Antibody side chains at the surface of CutA

The target was the divalent-cation tolerance protein CutA from Alphaproteobacteria: MDSPVLVYTTWPKMETAAGAGQALVERKLAACVNIMPEMVSIFPWRGRVEEVREVVMIIKTRQDRLEETMSAVAEMHPYDTPAVLALPLMAVHPGYAKWIVEETTEA

The starting binder was an antibody Fv: VH: QVQLVESGPALVKPTQTLTLTCSFSGFSLSTTKSTTSWIRQPPGKALEWLALINWADKKYYSSSLKTRLTISKDTSKSQVVLTMTNMDPVDTATYYCARRDKGDPVNQQLKELWGRGTLVTVSS VL: QPVLTQPPSASGTPGQRVTISCSGSSSSLGAYFISWYQQVPGTAPKLLIYGDSDRPSGVPDRFSGSKSATSASLAISGLQSEDEADYYCAALDFTRGPIGVFGGGTKLTVL

The two are predicted to dock like this:
């Protein structure tokens, strides 16, 4: 059985993240997405430390879908170089792991 | 400043193949992720999307016209080319190219540019 | 691929508020990013709204966009004579790739 994996990604605003999340679930590239409505990003940018407000998306998918999911996120994303990070899972509740695999299996 | 210019024949005979070129002046496509679309508008009618090519050379076509369309790009010439086969008088339209550039966390606003369009008439 | 339906025409008087609707055929617009374009006859379309409600730089805030589950709307407040144009909604459908579709357009007359 293929292993569950998370994808961490950040977006400029909720509406953009929600639209992308809905497309990922409809394409069965994600079992679900969680979107946290407000986050402060602090980062170096062209010689200065910038501060912007963004949202965080956590995508629940499986290893077999990971490359396609990251590619789809990059395609939908408004940024040229978006934050898209794969996060391995040490352990997953067995019923939840089964559900993730089932919801990311093409019919 | 980046500008888009459509070029190609103003007149095409039925059954001929149309080739349109969208030329970019300003900065190269290879330094910024962008998509380029072709859109047409028959006289007095609505806009119709035709095709899109992205920074990774992935290509997307209108489902009703996909057998007649080919889109390609040449980043060294800053050009995107559309080819449409088997032209018919119903394909008479103004053809536009449009470019949409990715942003960044500091400059989140979308940048979109359209060419002025080129009228293509299909007539015997 | 969705069909976007717009009223063929709309009208208003200077200073008034006008709303132009854009309806999806039979399904949710939730997986679509809605854009709005203004086209003055004889010119290329100009982007007014993208991402359902965002304005590009240089577009006045009297233009606003919104989206519900089944429809999208463009609102123009403080209507001006130069707003007389054709208005198109457009949807990007990422379920099959970045496939774009346009609505049929709405001709806005400023009385």
């Amino acid at each position: 059985m293929d292993s569950p994996v998370l994808v961490y990604t950040t977006w400029p605003k909720m509406e953009t993240a929600a639209g992308a999340g809905q497309a990922l679930v409809e394409r069965k590239l994600a079992a679900c997405v969680n979107i946290m409505p407000e986050m402060v990003s602090i980062f170096p940018w062209r010689g200065r430390v910038e501060e912007v407000r963004e949202v965080v998306m956590i995508i629940k998918t499986r290893q077999d879908r990971l490359e396609e999911t990251m590619s789809a996120v990059a395609e939908m994303h408004p940024y040229d170089t978006p934050a898209v990070l794969a996060l391995p899972l040490m352990a997953v509740h067995p019923g939840y792991a089964k559900w993730i695999v089932e919801e990311t299996t093409e019919a | 400043q980046v500008q888009l210019v459509e070029s190609g024949p103003a007149l095409v005979k039925p059954t001929q193949t149309l080739t349109l070129t969208c030329s970019f002046s300003g900065f190269s496509l290879s330094t910024t992720k962008s998509t380029t679309s072709w859109i047409r508008q028959p006289p007095g009618k609505a806009l119709e999307w035709l095709a899109l090519i992205n920074w990774a050379d992935k290509k997307y076509y209108s489902s009703s016209l996909k057998t007649r369309l080919t889109i390609s790009k040449d980043t060294s010439k800053s050009q995107v080319v559309l080819t449409m086969t088997n032209m018919d008088p119903v394909d008479t339209a103004t053809y536009y190219c449009a470019r949409r550039d990715k942003g960044d966390p500091v400059n989140q606003q979308l940048k979109e540019l359209w060419g002025r369009g080129t009228l293509v008439t299909v007539s015997s | 691929q969705p069909v976007l339906t717009q009223p063929p025409s709309a009208s208003g008087t200077p200073g008034q508020r006008v709303t132009i609707s854009c309806s999806g055929s039979s399904s949710s617009l939730g997986a679509y990013f809605i854009s709005w374009y203004q086209q003055v006859p004889g010119t290329a379309p100009k982007l007014l709204i993208y991402g359902d409600s965002d304005r590009p730089s240089g577009v006045p805030d009297r233009f606003s966009g919104s989206k519900s589950a089944t429809s999208a709307s463009l609102a123009i407040s403080g209507l001006q004579s130069e707003d007389e144009a054709d208005y198109y909604c457009a949807a990007l459908d990422f379920t099959r790739g970045p496939i774009g579709v346009f609505g049929g357009g709405t001709k806005l007359t400023v009385l």

Numbering runs sequentially along each chain; H: and L: mark the antibody's heavy and light chains, and unprefixed residues are the target's. The site spanned helical stretches around Gly19 and Glu75, strands carrying Phe43 and Trp45, and loops around Pro12 and from His77 to Asp80. All structures and effects on binding came from a prediction model, not from laboratory tests. Each mutant was compared with the working design, the best one so far.

The first mutant had threonine in place of H:Gly103, a CDR-H3 residue whose backbone hydrogen-bonded to the backbones of Pro78 and Asp80. Its predicted effect was to improve binding, and it became the working design. Threonine kept those bonds and added another to the Pro78 backbone, probably through its hydroxyl, which may have steadied the loop.

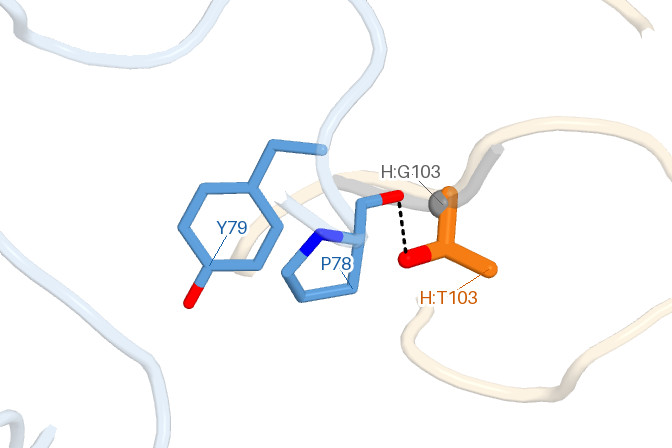
Threonine in place of H:Gly103 near Pro78 and Tyr79, with the old side chain gray, the new one orange and target residues blue. These views use one predicted model apiece and draw its polar contacts as dashes; the text follows the consensus of the predictions, so the two can differ.

In CDR-H1, H:Lys33 lay against Asp80 and hydrogen-bonded with it. With histidine in its place, predicted binding went down, and lysine stayed. Histidine kept the contacts and even added a hydrogen bond to Asp80, so they did not explain the decline. Losing a positive charge beside an acid was one possible cause.

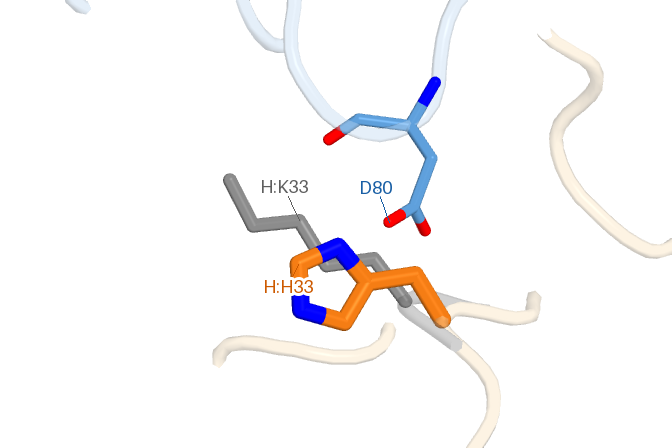
Histidine in place of H:Lys33, beside Asp80.

Next came asparagine in place of L:Gly30, which grazed Ala18, Gly19 and Gln22 from CDR-L1. Modelled binding held, and glycine was retained. Asparagine rested against Gln22, apparently too modest a contact to matter.

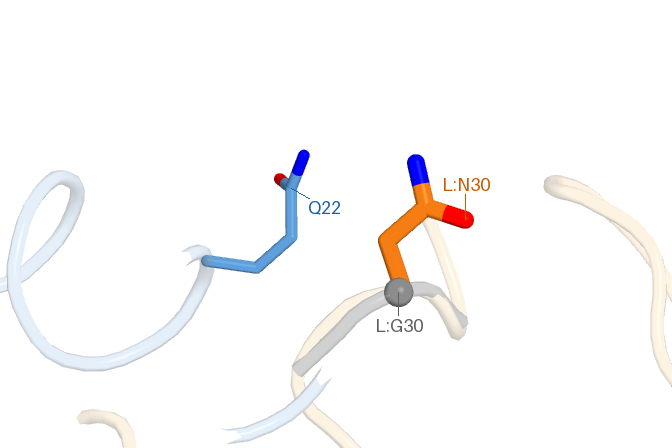
Asparagine in place of L:Gly30, beside Gln22.

Consider arginine in place of H:Gln108, a CDR-H3 residue then only lightly touching Pro12 and Tyr79. This swap improved predicted binding and was carried forward. Arginine packed against Pro12 and hydrogen-bonded to the backbones of Pro12 and Arg53. Its long reach and branched, donor-rich tip probably let it bridge these separate stretches of the target.

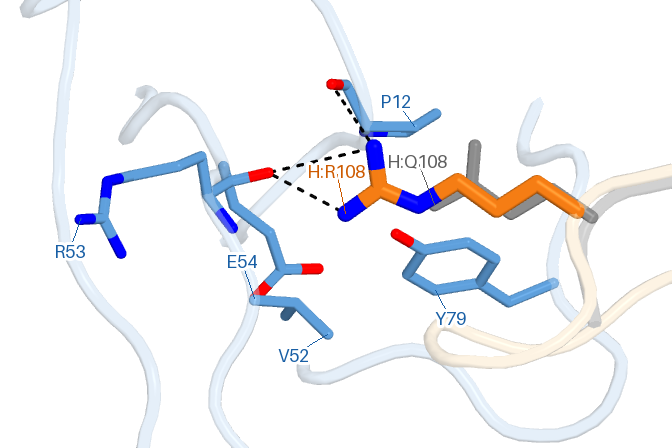
Arginine in place of H:Gln108, with Pro12, Arg53 and Tyr79.

Tyrosine was then tried in place of H:Thr103, which bonded to the backbones of Pro78 and Asp80. The computed effect was to reduce binding greatly, so threonine remained. The antibody could no longer be placed on the target with confidence. A position so close to the target's backbone probably had no room for a ring.

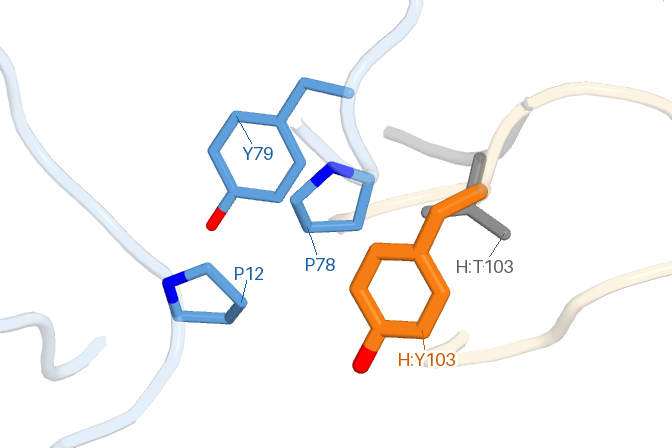
Tyrosine in place of H:Thr103, with Pro12, Pro78 and Tyr79.

A combined mutant put lysine in place of both H:Tyr60 and H:Arg108, and threonine in place of both L:Gly30 and L:Gly51. H:Tyr60 in CDR-H2 had hydrogen-bonded to Glu75, H:Arg108 had bridged Pro12 and Arg53, L:Gly30 had brushed Gly19 and Gln22, and the L:Gly51 backbone in CDR-L2 had bonded to Lys13. With these swaps applied, predicted binding fell, and none was kept.

H:Lys60 made no lasting contact, H:Lys108 only packed against Pro12, and L:Phe94 lost a backbone bond to Arg27. L:Thr30 met Gln22, while L:Thr51 kept the Lys13 bond and touched Thr16. Losing arginine's bridge was a plausible cause, though no swap was isolated.

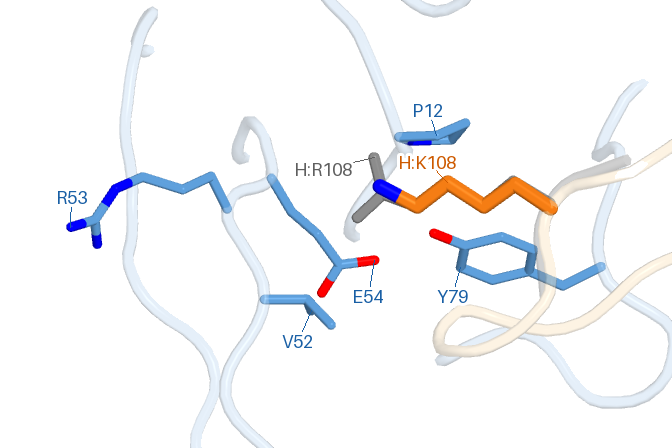
Lysine in place of H:Arg108, with Pro12, Arg53 and Tyr79.

The next swap was tyrosine in place of L:Phe94, which lay against Met76 from CDR-L3 and bonded to Arg27 through its backbone. Computed binding held steady, and phenylalanine stayed. Tyrosine preserved these contacts and also touched Glu75, but its hydroxyl gained no hydrogen bond to the target.

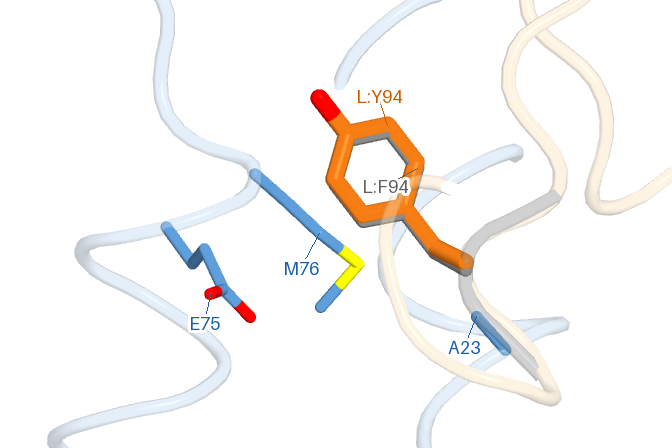
Tyrosine in place of L:Phe94, with Ala23, Glu75 and Met76.

Take lysine in place of H:Pro105, which sat against Phe43 and Tyr79 in CDR-H3. It left predicted binding about the same and was not adopted. Lysine reached Glu54 without forming a salt bridge, and its hydrocarbon stem presumably covered the aromatic rings much as proline had.

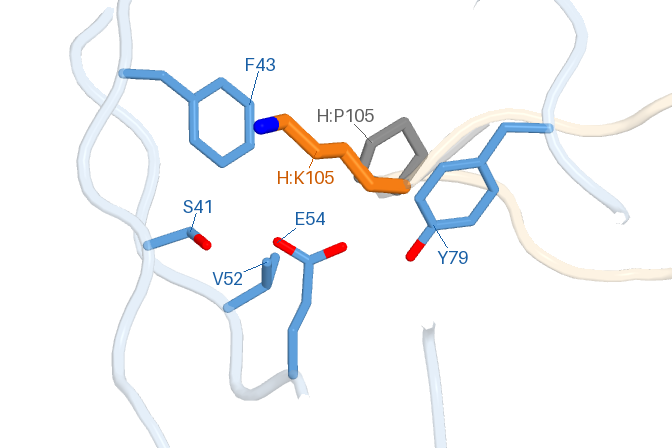
Lysine in place of H:Pro105, with Phe43, Glu54 and Tyr79.

Another mutant combined valine in place of H:Thr103, glutamate in place of H:Asp104, serine in place of H:Arg108 and leucine in place of L:Thr95. The old residues had touched, respectively, Pro78 and Asp80; Trp45; Pro12 and Arg53; and Glu26. The modelled effect was a large drop in binding, and the set was discarded.

H:Val103 kept the backbone pairing but lacked threonine's extra bond, and H:Ser108 lost steady contact. H:Glu104 added a salt bridge to Arg46, and L:Leu95 added packing against Ala23. The lost hydrogen bonds probably outweighed these gains, although the blame could not be apportioned.

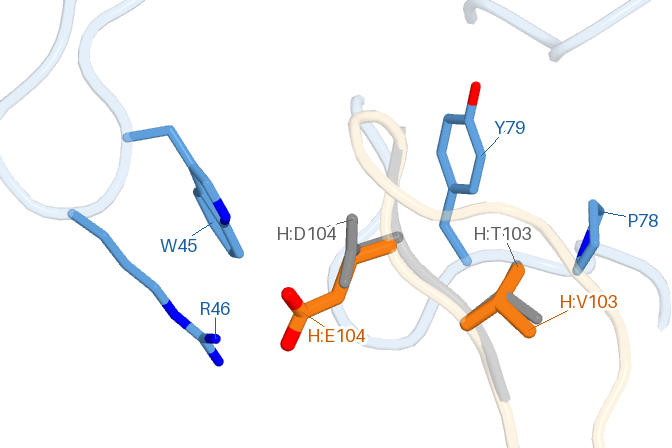
Valine in place of H:Thr103 and glutamate in place of H:Asp104, with Trp45, Arg46, Pro78 and Tyr79.

Then came tryptophan in place of H:Tyr60, tyrosine in place of H:Asp104, lysine in place of H:Pro105 and asparagine in place of L:Asp52. The heavy-chain residues had touched, in turn, Glu75; Trp45; and Phe43 and Tyr79. L:Asp52 in CDR-L2 had no stable partner. With all applied, predicted binding went up, and this became the working design.

H:Trp60 packed against Glu75 without the hydrogen bond, H:Tyr104 lay against Trp45 and Asp80, and H:Lys105 again reached Glu54. L:Asn52 touched and hydrogen-bonded to Glu15, while L:Phe33 lost contact with Ala20. Removing negative charges near Asp80 and Glu15 may have helped, but no single swap could be credited.

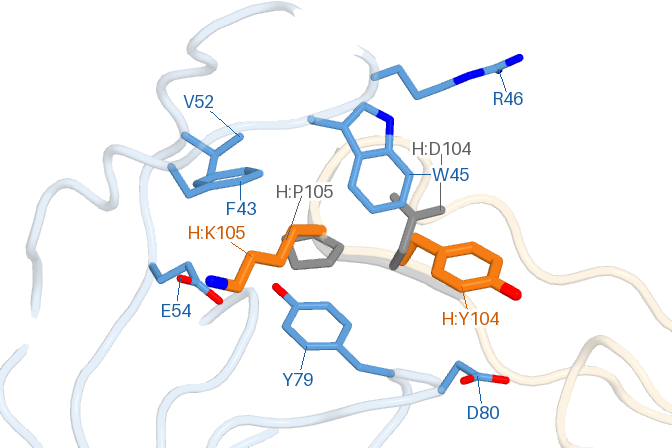
Lysine in place of H:Pro105 and tyrosine in place of H:Asp104, with Phe43, Trp45, Glu54, Tyr79 and Asp80.

Alanine was next put in place of H:Trp60, whose ring rested on Glu75. Predicted binding held, and tryptophan remained. Alanine made no steady contact, while H:Lys102 gained a bond to the Ala74 backbone and L:Phe94 touched Glu75. Either the ring contributed little or these adjustments made up for it.

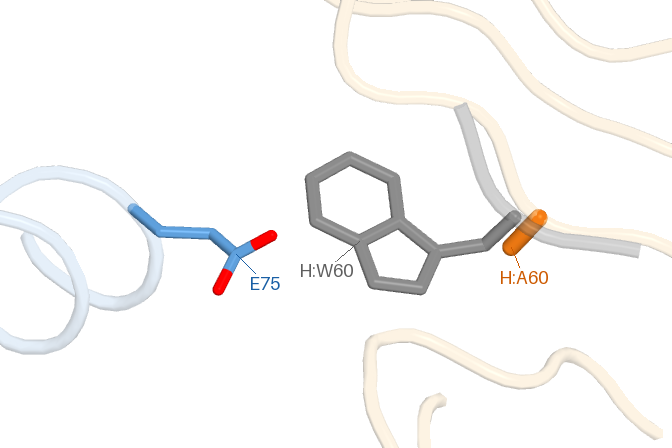
Alanine in place of H:Trp60, beside Glu75.

Consider again tyrosine in place of L:Phe94, still in contact with Arg27 and Met76. It left modelled binding essentially unchanged and was set aside. The contacts were the same, suggesting that either ring served against the methionine.

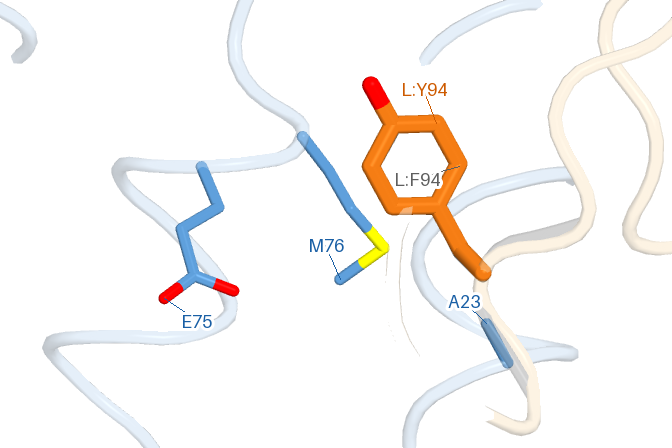
Tyrosine in place of L:Phe94, with Ala23, Glu75 and Met76.

Serine was tried in place of H:Lys102, which reached from CDR-H3 along Pro78, Tyr79 and Asp80 and hydrogen-bonded to the backbones of Glu75 and His77. The predicted effect was to weaken binding sharply, so lysine stayed. No reliable bound arrangement emerged. Carbonyls at a helix end welcome a positive charge, and serine was uncharged and probably too short to reach them.

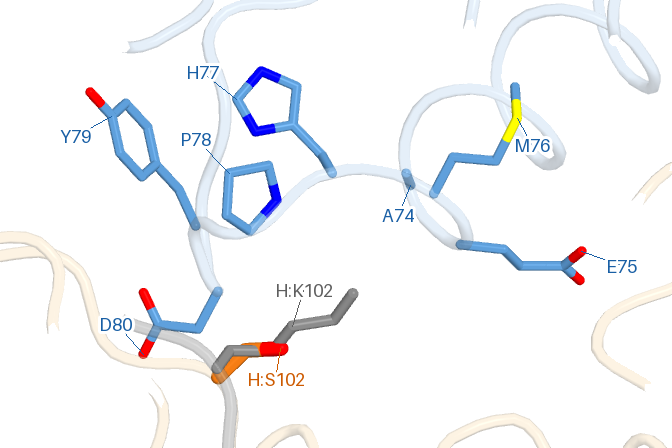
Serine in place of H:Lys102, with the target stretch from Ala74 to Asp80.

L:Asn52 touched and hydrogen-bonded to Glu15. With tyrosine in its place, computed binding stayed flat, and asparagine was retained. Tyrosine kept only the packing, while L:Phe33 regained Ala20 and the L:Gly51 backbone bonded to Lys13. The Glu15 bond thus seemed replaceable.

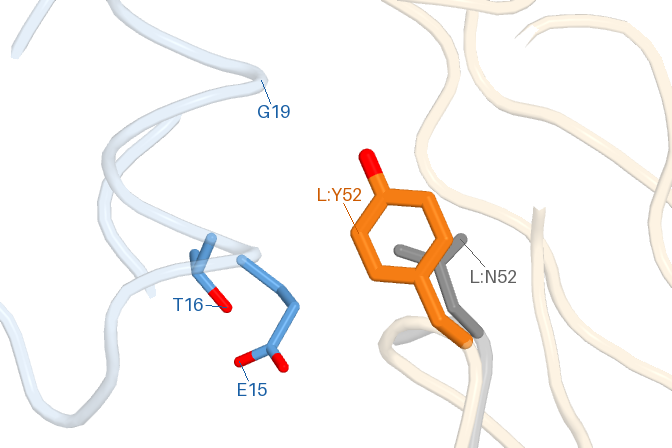
Tyrosine in place of L:Asn52, with Glu15, Thr16 and Gly19.

Proline was also restored in place of H:Lys105, which lay against Phe43, Glu54 and Tyr79. Predicted binding held, and lysine was left in. Proline covered the rings but not Glu54, again suggesting that this extra contact mattered little.

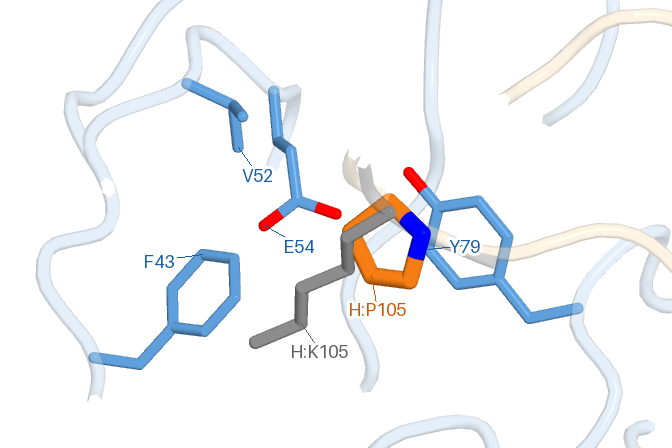
Proline in place of H:Lys105, with Phe43, Glu54 and Tyr79.

The best design carried H:Trp60, H:Thr103, H:Tyr104, H:Lys105, H:Arg108 and L:Asn52. It was predicted to bind far better than the start, with a confidently modelled interface.

Its sequence was: VH: QVQLVESGPALVKPTQTLTLTCSFSGFSLSTTKSTTSWIRQPPGKALEWLALINWADKKWYSSSLKTRLTISKDTSKSQVVLTMTNMDPVDTATYYCARRDKTYKVNRQLKELWGRGTLVTVSS VL: QPVLTQPPSASGTPGQRVTISCSGSSSSLGAYFISWYQQVPGTAPKLLIYGNSDRPSGVPDRFSGSKSATSASLAISGLQSEDEADYYCAALDFTRGPIGVFGGGTKLTVL

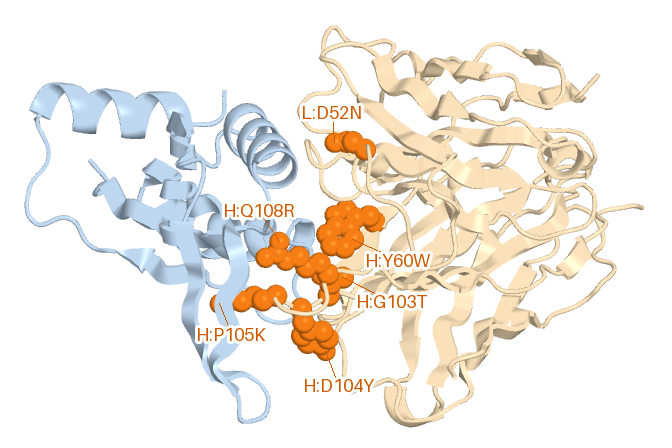
The final complex, with the target pale blue, the binder pale orange and side chains differing from the start as orange spheres.

Overall, the predictions favored CDR-H3 side chains that hydrogen-bonded to the target's backbone: lysine at H:102 for Glu75 and His77, threonine at H:103 for Pro78, and arginine at H:108 for Pro12 and Arg53. They preferred lysine to histidine at H:33, beside Asp80. H:Tyr104 and L:Asn52 belonged to a favorable combination, though neither was proven individually. H:60, H:105, L:30, L:52 and L:94 each tolerated an alternative. The changes to avoid were a short side chain at H:102, a bulky ring at H:103 and, less certainly, giving up the hydroxyl at H:103 or the arginine at H:108.